Researcher: The target is a DinB family protein from Bacillales, with this sequence: MKNELTTTQQIMKRWKMHRNALLELVALLPESGGTWRPWDVGMTTIELIHHLAMTPDFFFAAIESRDMFVPPVPSTISEARELLQQLTAEHEQKLASYSESDLQQDATIFENVEPIVEVLHRLIGHEAHHKGQLFVYARMLGVTPPFYVDLSV

The starting design is a 91-residue minibinder: MSPEEVAFIRRENELIDIIIAALLDHDKARALATIDEMIDHMEDYAKDNPPTKAAIRFVELLKLVGEQYRNGDPQAKAKLIQMAMFYRFRQ

Predicted starting complex, target first:
């Protein structure tokens, strides 16, 4: 039989497939595109990167019943990229800290009780959703994005 | 989108950004006043524009958790920040 991944390892692998592609994309974005938005009330490029950088902590803070970290919105794409890189390292450590027994316990989000493992799947889905948006932003800014996932993880 | 819808969403975003900033700054009075204004803004628009399920739920949570915050529930601030961030970036 092939080696089996734990649930935490499967979640980590799936999240990194998206996050690594996101990091590769953000490295390609031009500074001139930082304040661009595709519609009147949509996020700018910088705001979308900021949202992606901070959002794993939205889910972790809900699981841990604590205040989430809300960093200031960066002024440049370079600063947004650095924030994304920094928080990715921190969030990898946080995700790895959840044991298999932790994943069986419940969290309360928006007054709804659900298993922690399901909250983490929502984290991955949210990552993929906004990453997909940023891939479209890149094309609108004249950038050919990388492959949409990292298959080497 | 119509100009009316754009103006409505722009004001929603302004109010949510104020709510988040006030909560992060521990300005309870400003946060609660702005939450009340947000509820009024959303409910006024709903008179002529059927709200989405997400908008209905957000108003319900603002009322419930806003009252918890007013009454000193120690977890209410964190819940309000999470709700506001989630709704702000719902697209």
């Amino acid at each position: 039989m092939k080696n089996e991944l734990t649930t935490t390892q499967q979640i980590m692998k799936r999240w990194k497939m998206h996050r690594n592609a996101l990091l590769e994309l953000v490295a390609l974005l031009p500074e001139s595109g930082g304040t661009w938005r595709p519609w009147d009330v949509g996020m700018t490029t910088i705001e979308l990167i900021h949202h992606l950088a901070m959002t794993p902590d939205f889910f972790f803070a809900a699981i841990e019943s604590r205040d989430m970290f809300v960093p200031p919105v960066p002024s440049t794409i370079s600063e947004a990229r650095e924030l994304l890189q920094q928080l990715t390292a921190e969030h990898e450590q946080k995700l790895a800290s959840y044991s298999e027994s932790d994943l069986q316990q419940d969290a309360t989000i928006f007054e709804n009780v659900e298993p922690i493992v399901e909250v983490l799947h929502r984290l991955i889905g949210h990552e993929a959703h906004h990453k997909g948006q940023l891939f479209v932003y890149a094309r609108m800014l004249g950038v050919t994005p990388p492959f949409y996932v990292d298959l080497s993880v | 989108m119509s100009p009316e819808e754009v103006a409505f969403i722009r004001r929603e975003n302004e109010l949510i950004d104020i709510i988040i900033a006030a909560l992060l700054d521990h300005d309870k009075a400003r946060a609660l006043a702005t939450i009340d204004e947000m509820i009024d803004h959303m409910e006024d628009y709903a008179k002529d524009n059927p709200p989405t399920k997400a908008a209905i739920r957000f108003v319900e949570l603002l009322k419930l958790v806003g009252e918890q915050y007013r009454n000193g529930d120690p977890q209410a601030k964190a819940k309000l920040i999470q709700m506001a961030m989630f709704y702000r970036f719902r697209q």

How does it sit on the target?

Modeller: Everything said here about binding comes from prediction, with structures and outcomes alike computed rather than measured. The binder's helix 4 supplies much of the interface. Its Gln82, Met85, Phe86 and Phe89 lie along a largely hydrophobic target surface that includes Met43, His51, Met54, Phe58 and Phe110, while its Lys77 forms a salt bridge with target Asp67. Helix 1 rests against target Val41 and Val70, and helix 3 meets the target loop bearing Phe110 and Glu111.

Researcher: Each round is compared with the baseline, the best design so far. Is the binder improved by N13E with Q82I?

Modeller: It appears not; predicted binding worsens. Position 13 in helix 1 only grazes target Val41 either way. Ile82 keeps the glutamine's contacts with target Phe58 and Ala62 and adds Ala61 and Phe110, so the contacts don't explain the decline.

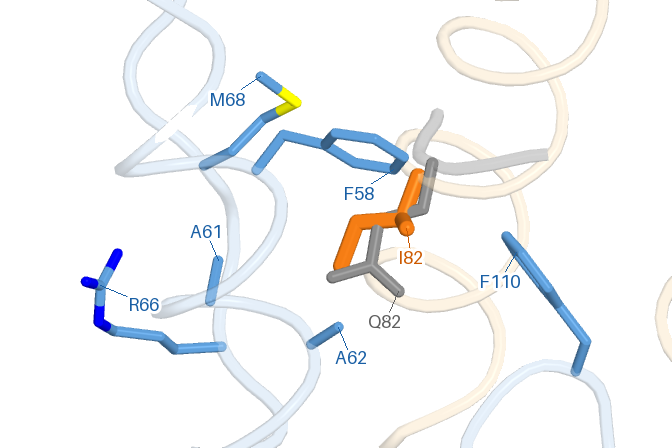
Q82I, with the old side chain gray, the new one orange, and target residues including Phe58, Ala62 and Phe110 blue. Here and below, any dashes link polar atoms that lie close in one sampled model; some don't hold up in repeat predictions, and the text doesn't count them.

Researcher: V6E with F89Q: keep or toss?

Modeller: Toss; modelled binding is far worse. Glu6 in helix 1 puts a negative charge beside target Asp40. Gln89 still meets target Met43 and His51, but with a polar amide in place of an aromatic ring. Repulsion and poorer packing could both contribute.

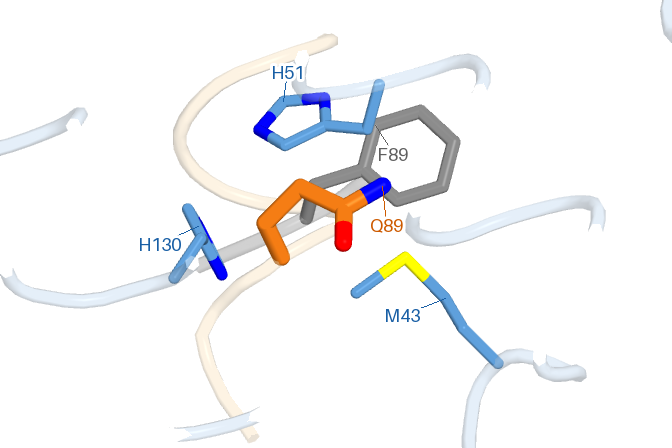
F89Q beside target Met43, His51 and His130.

Researcher: Does K77R with F89V favor binding or disfavor it?

Modeller: Neither, the predictions suggest. Arg77 preserves the positive charge and the salt bridge to target Asp67, and the smaller Val89 still reaches target Met43 and His51. The starting design remains the baseline.

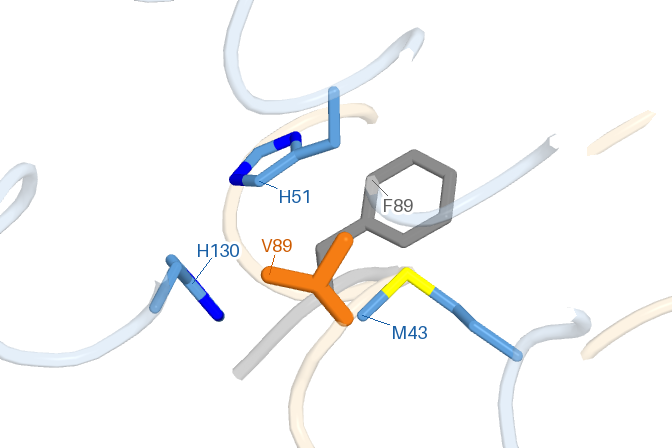
F89V with target Met43, His51 and His130.

Researcher: Compared with the baseline, does the F89M version bind better?

Modeller: No, computed binding declines. Methionine also touches target Met43 and His51. The backbone of binder Gln91 loses its hydrogen bonds to target His129 and Gln133, but that happens in the valine variant too, so the cause is unclear.

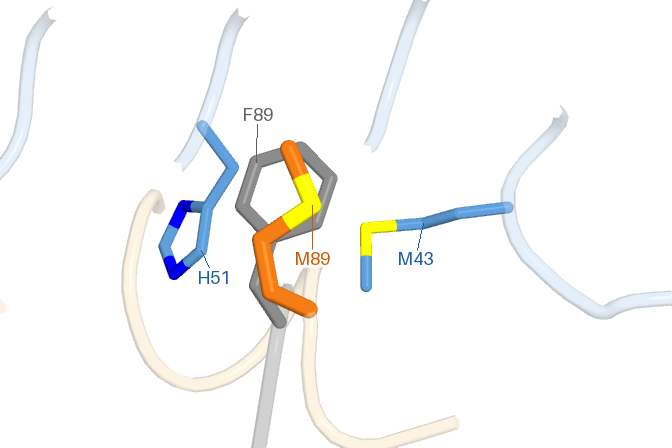
F89M next to target Met43 and His51.

Researcher: Is the binder improved by V6R with K77Y?

Modeller: It appears not; binding is predicted to weaken. Arg6 gains a salt bridge to target Asp40, which valine hardly reaches, while Tyr77 lies against target Asp67 without the lysine's salt bridge. The lost charge pair may outweigh the new one, though the effects aren't separated.

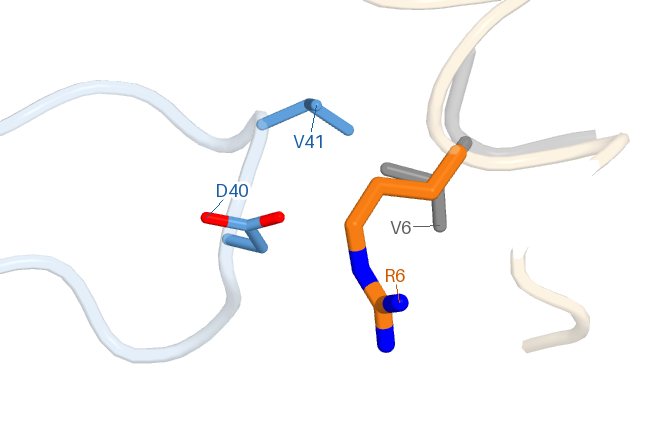
V6R near target Asp40 and Val41.

Researcher: L24Y: keep or toss?

Modeller: Either; predicted binding is about the same, so leucine stays. This helix 1 tyrosine retains the contact with target Val70 and adds a hydrogen bond to the backbone of target Met68. Such a bond may only repay the cost of displacing water.

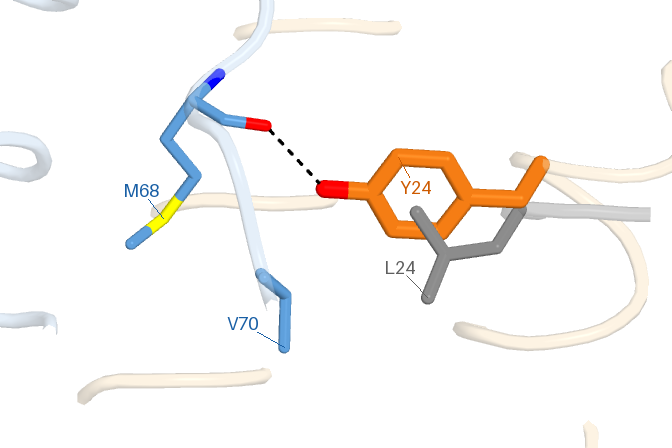
L24Y alongside target Met68 and Val70.

Researcher: Does M85W favor binding or disfavor it?

Modeller: It favors it in the prediction, and joins the baseline. Met85 in helix 4 rests on target Met54, whereas tryptophan spans target His51, Met54, Thr55, Phe58 and Met68. Binder Gln82 also gains a hydrogen bond to the backbone of target Phe58. The broad ring probably fills this mostly nonpolar patch better, enough to outweigh the loss of binder Gln91's backbone hydrogen bonds.

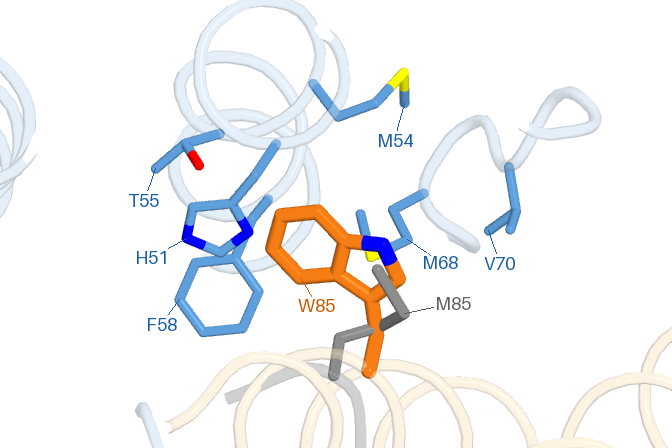
M85W among target His51, Met54, Thr55, Phe58 and Met68.

Researcher: Against that baseline, does M83L with F86I bind better?

Modeller: No, modelled binding is on a par, and neither replacement is adopted in this round. Leu83 still touches target Phe110, and Ile86 still meets target Phe58 and Phe110. These helix 4 positions seem to tolerate other hydrophobic shapes.

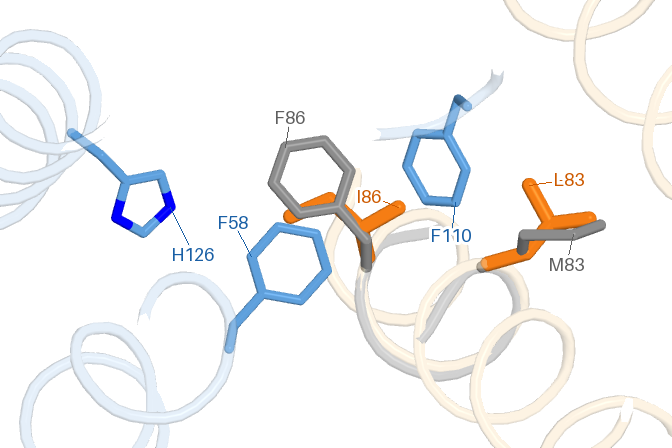
F86I and M83L with target Phe58, Phe110 and His126.

Researcher: Is the binder improved by L24W?

Modeller: It appears not; computed binding worsens. Tryptophan gives up leucine's contact with target Val70 and only brushes target Met68, while binder Gln82 loses its hydrogen bond to target Phe58. Since tyrosine is tolerated here, the trouble may be the size or shape of the double ring.

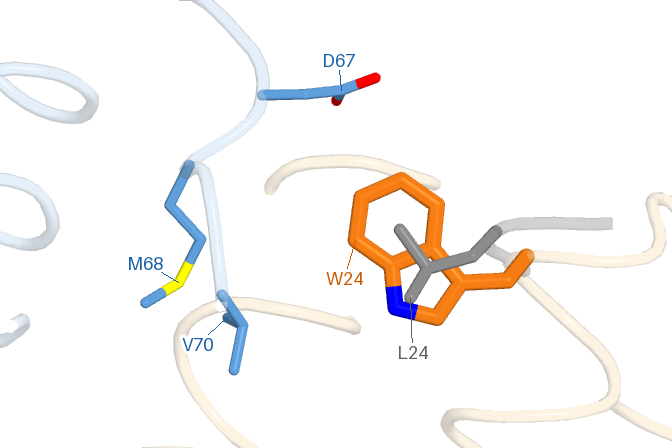
L24W near target Asp67, Met68 and Val70.

Researcher: M83L with F89W: keep or toss?

Modeller: Keep; predicted binding improves, and both go forward. Leu83 touches target Phe110 just as methionine does. Trp89 holds on to target Met43 and His51 and extends to Glu47 and Val73. That wider coverage makes tryptophan the likelier contributor, although it isn't tested alone.

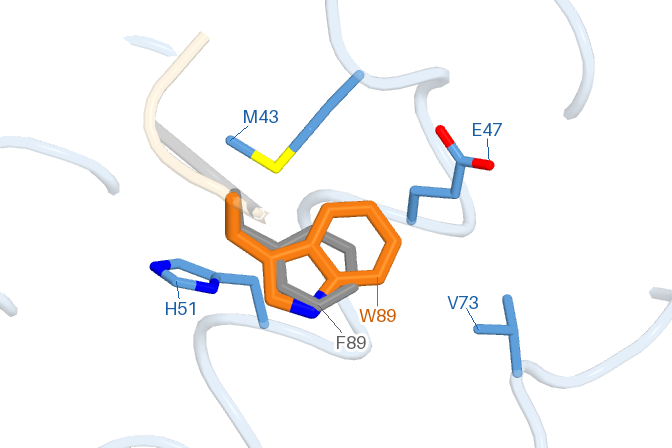
F89W among target Met43, Glu47, His51 and Val73.

Researcher: Does R10D favor binding or disfavor it?

Modeller: Neither, going by the prediction, so arginine stays. In this baseline, Arg10 in helix 1 only skims target Asp40 and Val41, and aspartate skims just Val41. The position is probably too peripheral for a charge reversal to matter. Binder Gln82 loses its hydrogen bond here too, without evident cost.

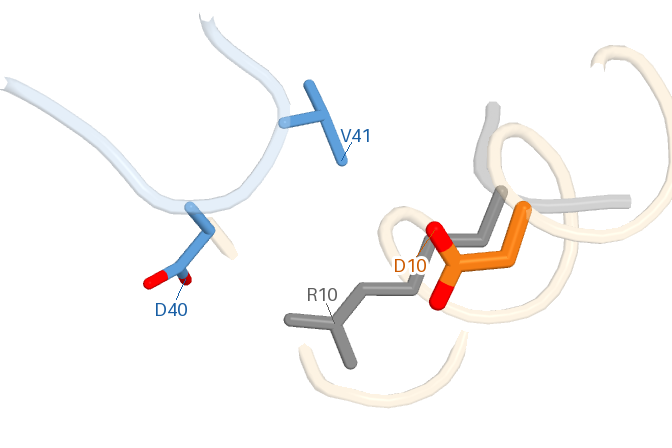
R10D beside target Asp40 and Val41.

Researcher: Does the V6I version bind better than the baseline?

Modeller: No, expected binding is level, and valine stays. Both branched hydrophobic side chains lean on target Asp40, and the extra carbon finds no new partner.

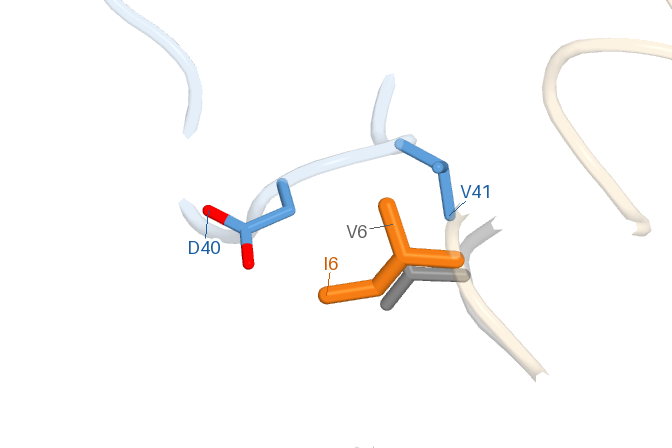
V6I with target Asp40 and Val41.

Researcher: Is the binder improved by Q82I with Q91Y?

Modeller: It appears not; predicted binding hardly changes, and the baseline stands. Ile82 gives up the hydrogen bond to target Phe58's backbone but adds contact with target Phe110, perhaps an even trade. At the binder's tail, Tyr91 exchanges glutamine's packing on target Val41 for glancing contacts around it.

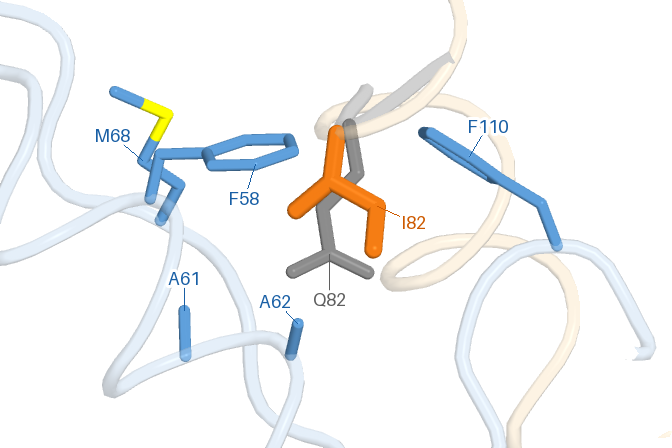
Q82I near target Phe58, Ala62 and Phe110.

Researcher: V6Y with R10F: keep or toss?

Modeller: Toss; modelled binding worsens. Tyr6 reaches target Val41 as well as Asp40, but Phe10 finds no stable partner, and binder Gln91 comes away from target Val41. Bulky rings may fit poorly beside this target loop, though either replacement could be responsible.

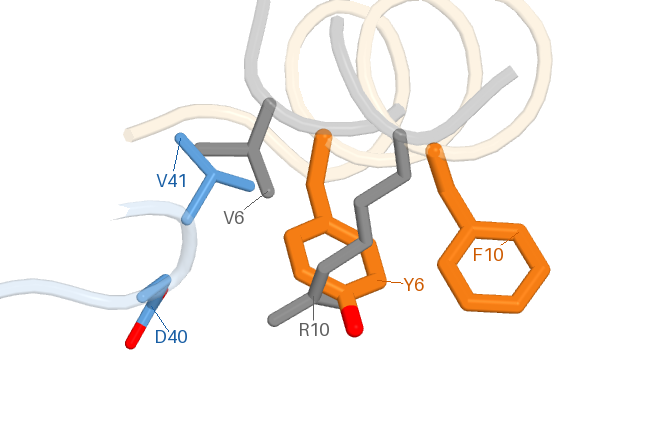
V6Y and R10F beside target Asp40 and Val41.

Researcher: Does W89H favor binding or disfavor it?

Modeller: It disfavors it, as computed. Histidine keeps only target His51, losing Met43, Glu47 and Val73. The smaller, more polar ring apparently can't cover the patch, which supports a role for Trp89 in the earlier gain.

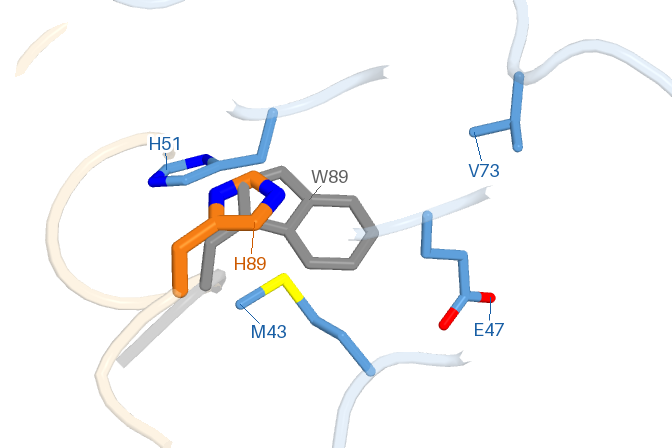
W89H with target Met43, Glu47, His51 and Val73.

Researcher: Compared with the baseline, does I9E with Q82R bind better?

Modeller: No, predicted binding is on a par, so the baseline holds. Glu9 in helix 1 touches target Val41 as isoleucine does. Arg82 adds target Ala61 and Met68 to glutamine's contacts, and hydrogen-bonds to the target backbone at Arg66 instead of Phe58. A gain there could be offset by placing a charge against nonpolar Val41, or both replacements could be neutral.

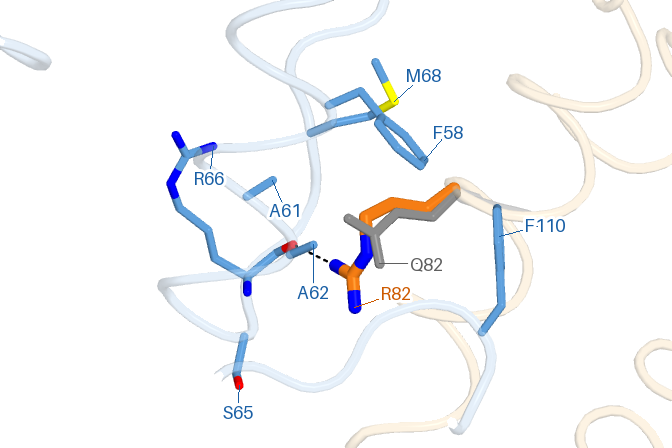
Q82R among target Phe58, Ala61, Ala62, Arg66 and Met68.

Researcher: Is the binder improved by W85L?

Modeller: It appears not; computed binding falls. Leucine keeps target Met54 and Met68 and picks up Val70, but loses His51, Thr55 and Phe58. Binder Trp89 also slips off target Val73. Like methionine, leucine seems too small for this site despite being hydrophobic.

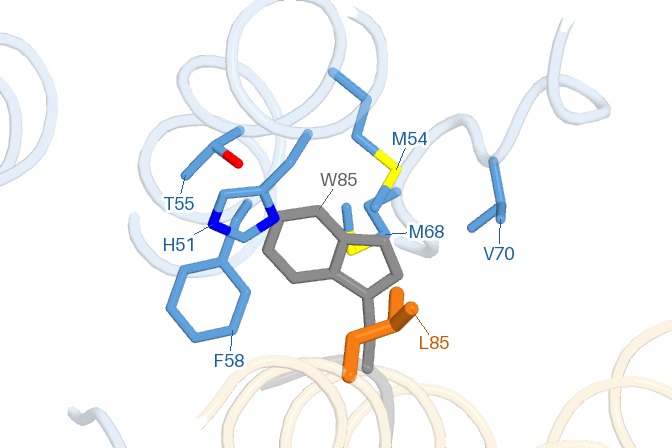
W85L with target His51, Met54, Thr55, Phe58, Met68 and Val70.

Researcher: V65Y with Q82R: keep or toss?

Modeller: Keep both; predicted binding improves. Val65 in helix 3 has no lasting contact with the target, whereas tyrosine lies against target Glu111 and hydrogen-bonds to it, though binder Leu61 loses touch with that residue. Arg82 stretches over target Phe58, Ala61, Ala62 and Met68, exchanging glutamine's backbone partner, Phe58, for Ala61 and Arg66. The level result for Q82R with I9E hints that Tyr65 matters, but neither replacement is isolated.

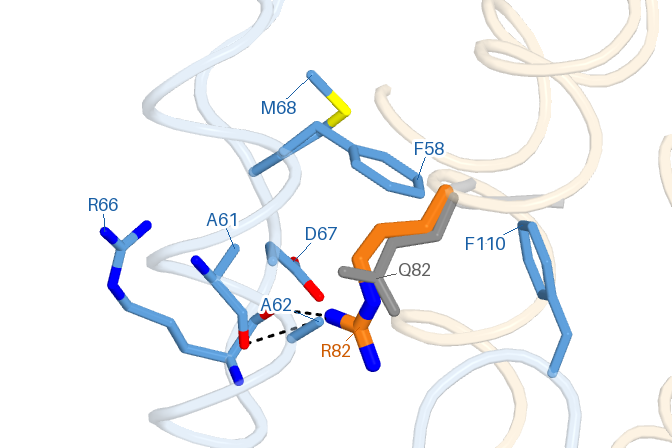
Q82R alongside target Phe58, Ala61, Ala62, Arg66 and Met68.

Researcher: Which design is best overall?

Modeller: The one carrying V65Y, Q82R, M83L, M85W and F89W. It is predicted to bind far better than the start, with a confidently modelled interface. Its sequence is: MSPEEVAFIRRENELIDIIIAALLDHDKARALATIDEMIDHMEDYAKDNPPTKAAIRFVELLKLYGEQYRNGDPQAKAKLIRLAWFYRWRQ

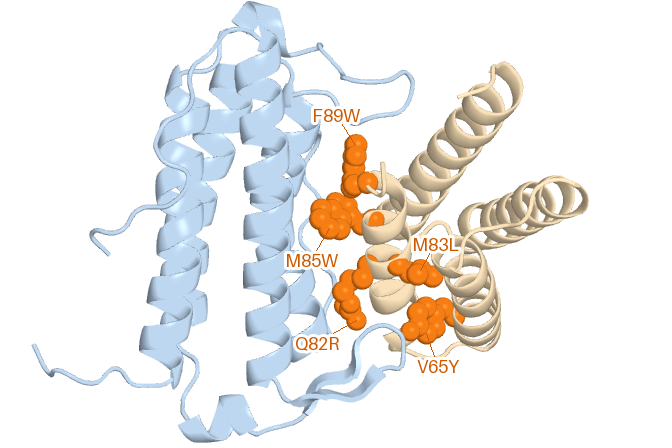
The whole final complex, with the target pale blue, the binder pale orange, and side chains that differ from the start as orange spheres.

Researcher: What does this target want from a binder?

Modeller: The predictions favor an interface carried by helix 4, with tryptophan at binder positions 85 and 89. Trp85 covers the target surface around Met54, Phe58 and Met68, and Trp89 covers target Met43, Glu47, His51 and Val73. Binder positions 83 and 86 accept the hydrophobic side chains tried against target Phe110.

Around that core, they favor the pairing of binder Arg82, long enough to lie across the surface and bond to the target backbone, with Tyr65, which reaches target Glu111. A positive charge at binder position 77, facing target Asp67, also seems worth preserving.

They disfavor shrinking either tryptophan, as with leucine at 85 or histidine at 89, and placing tryptophan at 24. No helix 1 replacement tried brings a predicted gain. At position 6, valine or isoleucine looks safest, since charged and aromatic residues there appear only in poorer variants, although always alongside another replacement.